# Side-chain substitutions in a minibinder against flavin reductase

The target is a bacterial flavin reductase.

Target sequence: MEDKPAHRRLLNGVYVIGAKHSGRVNAMTAAWVTRVAFEPPLIAVAIGPERYTHDMIAQSGYFTINILKKGQEKIGAHFGLQSGRDTDKMKGIKYREAKSGAPILEDAPAWIECKVIERVSAGDHTIFIGEVVNECVREDFEPLPYRSEDYYG

Starting minibinder sequence: MNVDFSNMDPETVRKGLKAIKKALFGKKSGEDPEEVARELARAALEKLGEEIPENIDNMSLLDLLKLMYKIFKKHFGDVDEEFAQFMNQ

Every structure here is predicted, and every binding outcome comes from scoring the modelled interface rather than from measurement.

## A84Q/Q89L

Binder A84, in helix 4, packs against target Y146, while the terminal Q89 only grazes target A31, W32 and H125. The variant scores below the starting design. Q84 keeps the Y146 contact and L89 settles against target T29, but binder D80 loses its backbone hydrogen bond to target S148. Either substitution could be responsible.

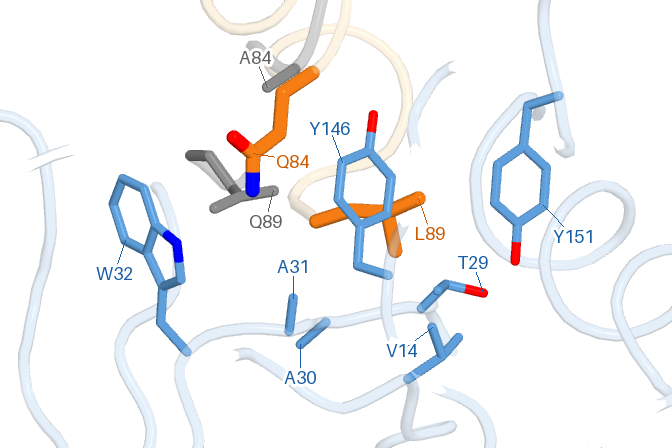
A84Q/Q89L near target T29, W32 and Y146, with the old binder overlaid on the new pose, old side chains gray, new ones orange and target residues blue. Throughout, dashed lines are the polar contacts of just the one model drawn; a bond that most other predictions lack is treated as absent in the text.

## L24I/Q89R

Binder L24, in helix 1, lightly brushes target L81, S83 and D86; its substitution is paired with arginine in place of the loosely placed Q89. Predicted affinity falls sharply. I24 packs on target Q82, while R89 merely skims target E50, R51 and H125. A positive charge near R51 may be unwelcome, though its effect is not isolated.

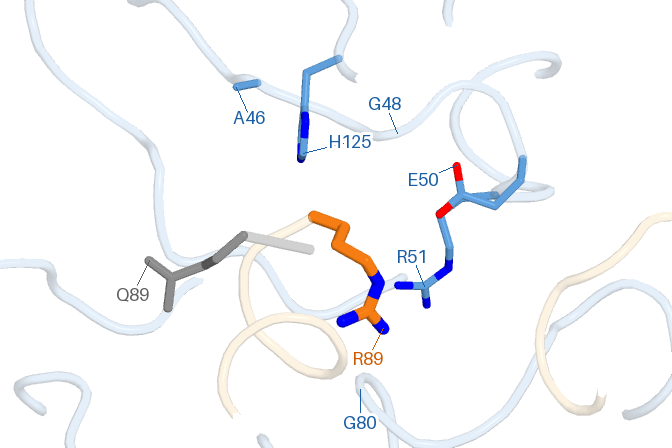
Q89R near target E50, R51 and H125, with the old binder overlaid on the new pose.

## L24F/Y69F

Binder L24 becomes aromatic, and Y69, which lies in helix 3 against target S148, E149, Y152 and G153, loses its hydroxyl. The pair is predicted to be damaging. F69 keeps the same neighbors, and F24 packs on target L81, Q82 and S83, with a backbone hydrogen bond to S83. Binder K27 loses its packing on target R85, but the contacts offer no clear cause.

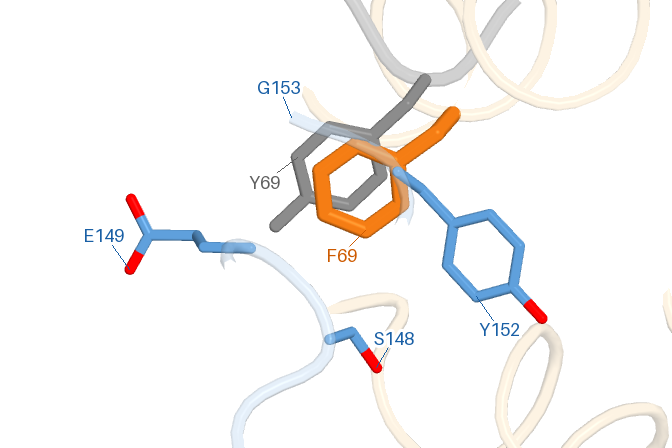
Y69F beside target S148, E149, Y152 and G153.

## L24K

Lysine alone replaces binder L24, at the fringe of target L81, S83 and D86. By the score, the variant is inferior to the starting design. K24 packs on target Q82 and forms no salt bridge with D86. Leucine may be supporting the binder's own fold, a role lysine would fill poorly.

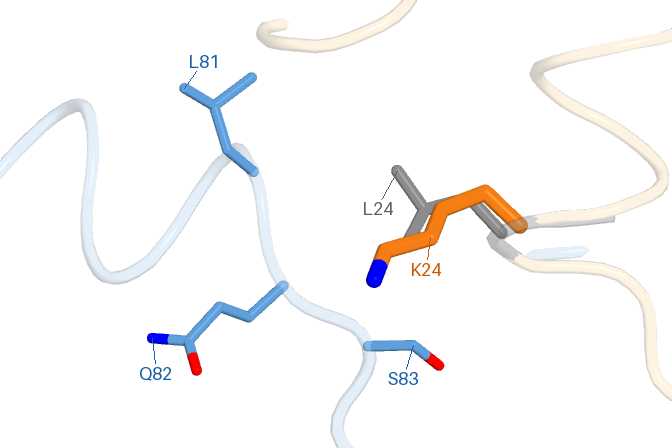
L24K beside target L81, Q82 and S83.

## F83L/N88T

Binder F83, in helix 4, packs on target Y152 and hydrogen-bonds to it through the backbone, while N88 barely reaches target A31, W32 and H125. Predicted affinity falls. L83 retains both interactions, and T88 packs on A31 and W32. Losing an aromatic partner for Y152 may matter, but so may the branched threonine.

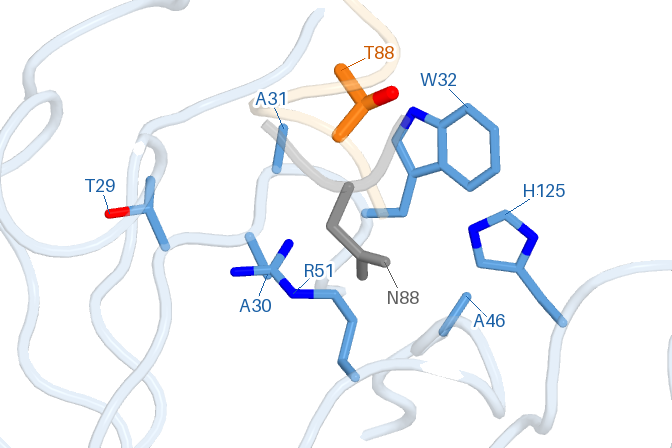
N88T near target A31, W32 and H125.

## Q89F

Phenylalanine replaces binder Q89, which has only glancing contact with target A31, W32 and H125. This variant scores above the starting design and becomes the best design so far. F89 packs on target N12, A31, W32 and Y146, and binder Q85 and F86 gain backbone hydrogen bonds to target R51. The ring probably anchors the tail by covering a largely nonpolar, aromatic patch that glutamine leaves open.

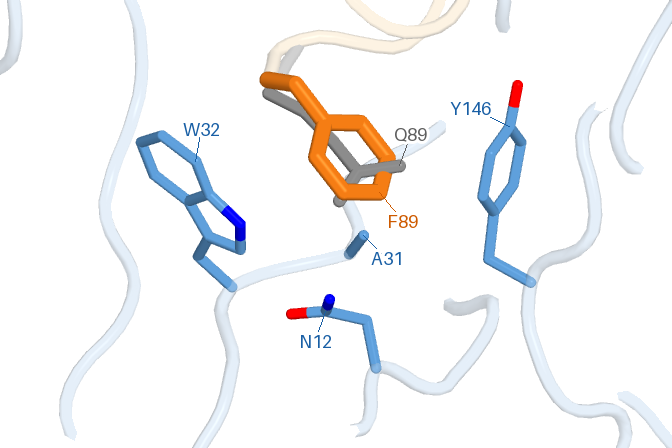
Q89F among target N12, A31, W32 and Y146.

## F25Y

With Q89F carried forward, this variant adds a hydroxyl to binder F25, a helix 1 residue resting on target R51 and S83. The substitution is predicted to be damaging. Y25 keeps R51 and hydrogen-bonds to the backbone of target G80, but binder F86 and N88 lose hydrogen bonds to target R51 and A46, respectively. Accommodating the hydroxyl may disturb the tail.

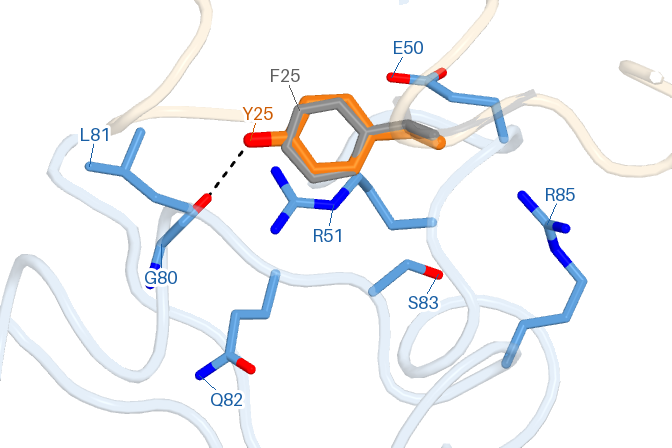
F25Y near target R51, G80 and S83.

## R14L/V79D

Binder R14, in helix 1, just reaches target M1, and the loop residue V79 packs against that methionine. The variant scores below the best design so far. The pose shifts: L14 grazes target R8, D79 has no steady partner, and binder P10 and V13 leave M1. Aspartate plausibly breaks up this nonpolar cluster, although R14L may contribute.

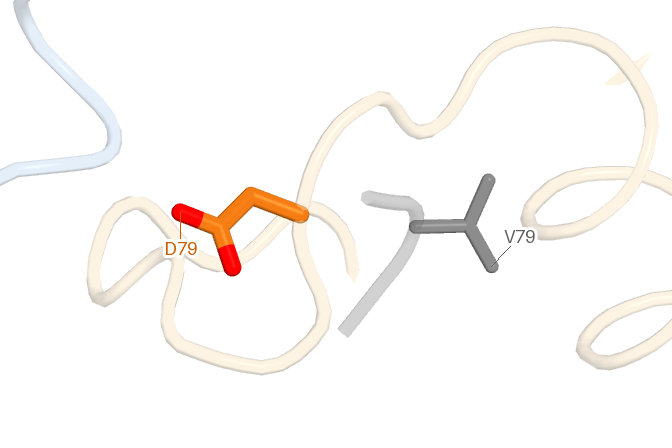
V79D, with the old binder overlaid on the new pose and no target residue close enough to draw.

## L62R/V79L

Binder L62 packs on target Y152 from helix 3, and V79 on target M1. Together these substitutions are predicted to be severely damaging. R62 lies against target A77 and L81 instead, placing a charge beside nonpolar side chains. L79 makes no lasting contact, and binder P10, V13 and F76 all release M1. Both patches are disturbed, so either could explain the drop.

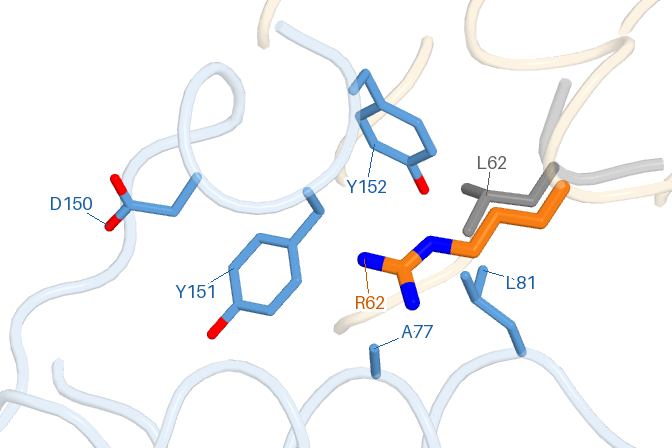
L62R near target A77, L81 and Y152.

## L24K with F89 in place

Lysine again replaces binder L24, which brushes target L81, S83 and D86, now in the Q89F background. Predicted affinity falls here too. K24 packs on target Q82, while binder F86 and N88 lose backbone hydrogen bonds to target R51 and H125. The repeated result suggests that the preference for leucine does not depend on residue 89.

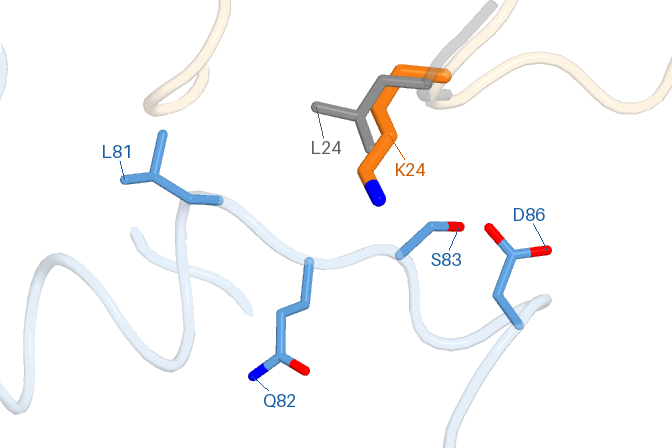
L24K beside target L81, Q82, S83 and D86.

## E81S

Binder E81, in helix 4, packs against target R8. With serine there, the design is inferior by the score. S81 still touches R8, but binder Q85 and F86 lose their backbone hydrogen bonds to target R51. Removing a negative charge beside arginine is a likely cost.

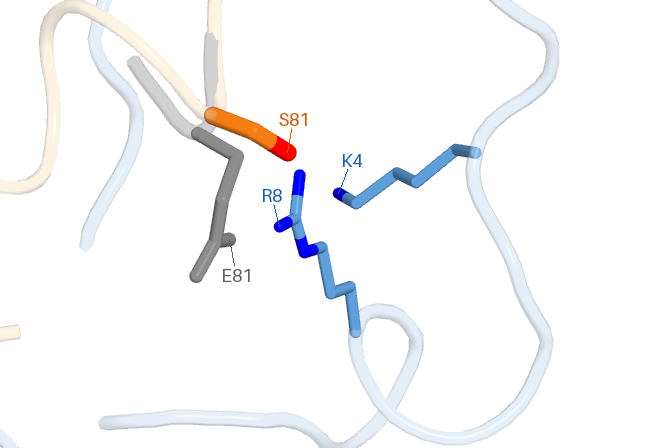
E81S near target K4 and R8.

## E81I

A branched, nonpolar side chain now replaces binder E81 beside target R8. This variant also scores below the best design so far. I81 packs on R8, and other contacts hold. Since both serine and isoleucine preserve the contact yet lose ground, glutamate's charge probably matters more than packing alone.

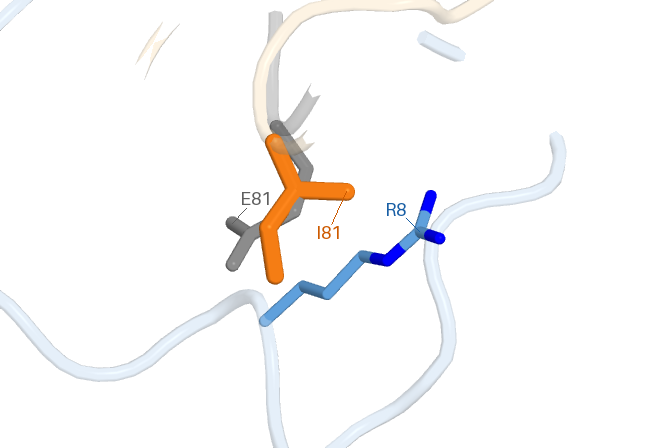
E81I beside target R8.

## L24F

Phenylalanine is tried by itself at binder L24, on the edge of target L81, S83 and D86. It is predicted to be damaging. F24 packs on target L81, Q82 and S83 and makes a backbone hydrogen bond to S83, but binder F25 loses S83 and F86 loses its bond to target R51. The new contacts seem to come at the expense of existing ones.

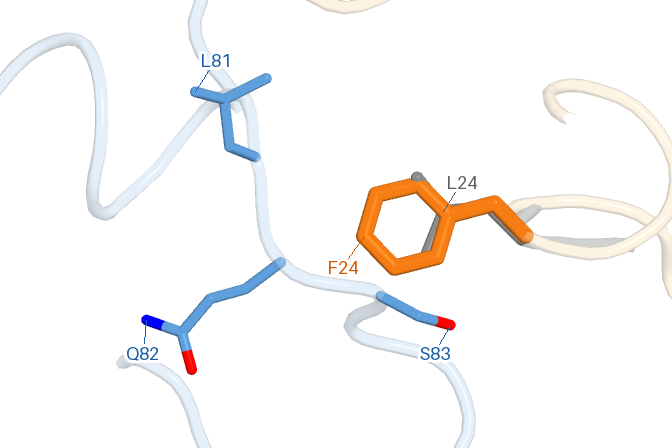
L24F against target L81, Q82 and S83.

## P10E/L24Q

Binder P10 packs on target M1 from helix 1, and L24 lies lightly against target L81, S83 and D86. Predicted affinity drops with this polar pair. E10 keeps M1 and Q24 hydrogen-bonds to the backbone of L81, but the tail loses backbone bonds to target R51 and H125. This fits a preference for leucine at 24, though P10E is not tested separately.

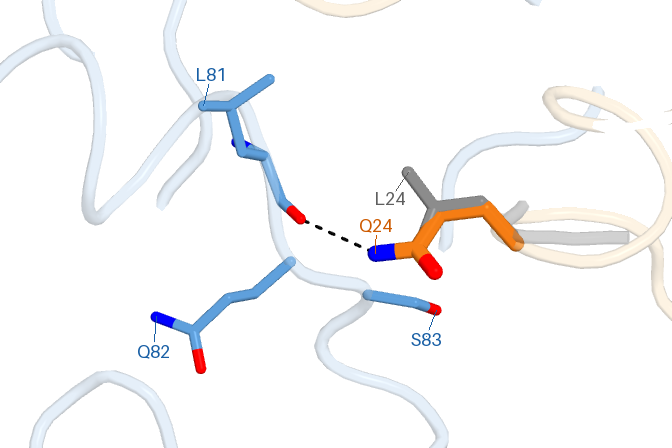
L24Q near target L81, Q82 and S83.

## R14K

Binder R14, marginally in touch with target M1, is exchanged for lysine. The substitution is predicted to be tolerated, scoring about level with the best design so far, and is not carried forward. K14 grazes M1 just as arginine does, so this peripheral position appears to accept either positive side chain.

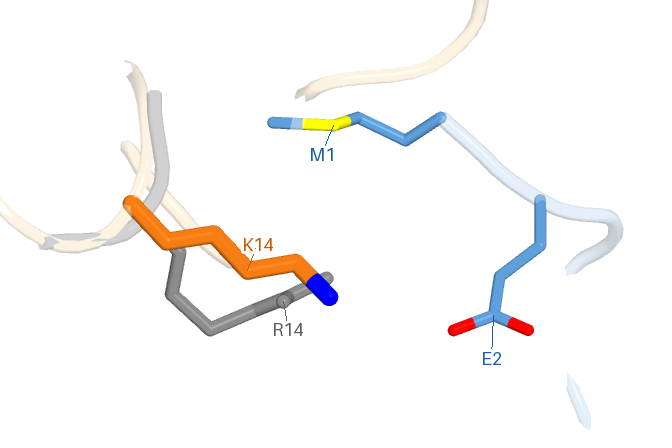
R14K near target M1 and E2.

## F5L/N88G

Binder F5 has no persistent target contact. N88 now packs on target M28 and A30 and hydrogen-bonds to the backbones of A46 and G48, and through its own backbone to H125. The variant is superior by the score and becomes the best design so far.

L5 remains off the interface, and G88 only skims target M28 to A31 and R51. The tail's backbone bonds to R51 disappear, so they are evidently dispensable. Binder M87 trades target T29 for G76 and A77, and binder F76 gains a backbone hydrogen bond with target M1. Glycine may let the tail settle more comfortably, but F5L could equally act through the fold.

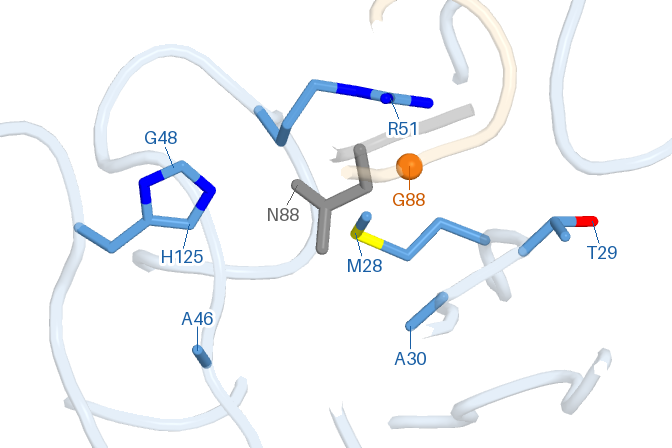
N88G near target M28, A30, A46, G48 and H125.

## D80K/F86Y

On the F5L/N88G/Q89F background, binder D80 packs on target S148 and bonds to it through the backbone, while F86 brushes target R51, G80, L81 and Y152. The variant scores far below the best design so far. No reliable pose emerges, so new contacts cannot be read. Reversing the charge early in helix 4 may destabilize that helix, though the added hydroxyl could also be at fault.

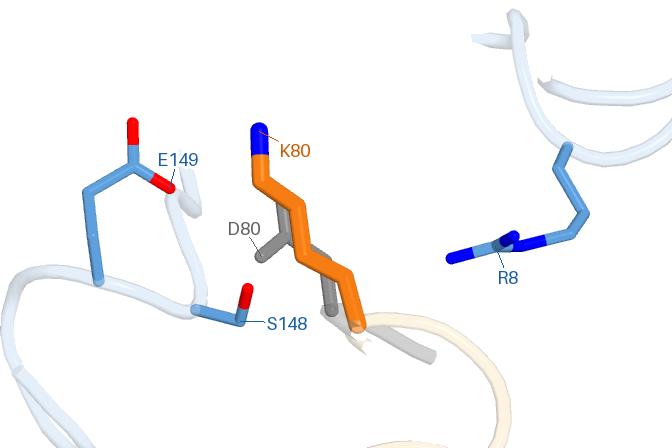
D80K near target R8, S148 and E149.

## F25Q/D78I

Binder F25 packs on target R51 and S83, and the loop residue D78 barely meets target M1, E2, K4 and R8. Predicted affinity falls steeply, and the binder's placement becomes too uncertain to interpret. Losing the ring against R51, or the acid near K4 and R8, could each be costly.

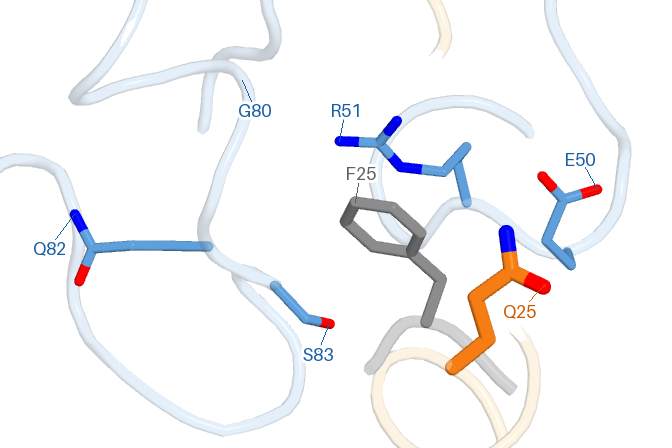
F25Q near target R51 and S83, with the variant overlaid on the earlier design's pose.

## The resulting design

The best design overall carries F5L/N88G/Q89F. It scores far above the starting design, and its interface is predicted with confidence.

Final sequence: MNVDLSNMDPETVRKGLKAIKKALFGKKSGEDPEEVARELARAALEKLGEEIPENIDNMSLLDLLKLMYKIFKKHFGDVDEEFAQFMGF

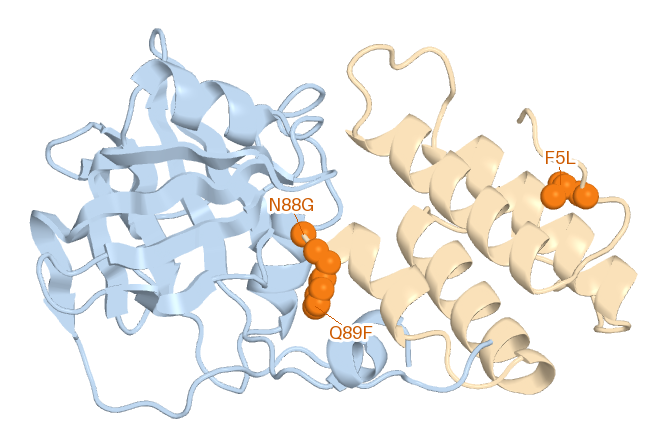
The whole final complex, with the target pale blue, the binder pale orange and side chains that differ from the start as orange spheres.

## What this target wants from a binder

The predictions favor an aromatic ring at binder position 89, against target N12, A31, W32 and Y146; this is the only gain isolated to a single substitution. Glycine at 88 and leucine at 5 are favored as a pair.

The modelled interface also rests on nonpolar packing. Binder L62, L65, K66, Y69 and F83 surround target Y152, M87 lies against target L81, Y146 and Y151, and P10, V13, F76 and V79 gather around target M1. Charges complement this packing: binder K21, K27, K73 and E81 pair with target E50, D55, E149 and R8, respectively. Of these, only E81 is varied, and the scores favor keeping it.

The predictions also favor retaining binder L24 and F25, where replacements add contacts or hydrogen bonds yet score lower. With less certainty, because the substitutions come in pairs, they argue against positive charges at 62, 80 and 89, replacing V79, and trading away both F25 and D78.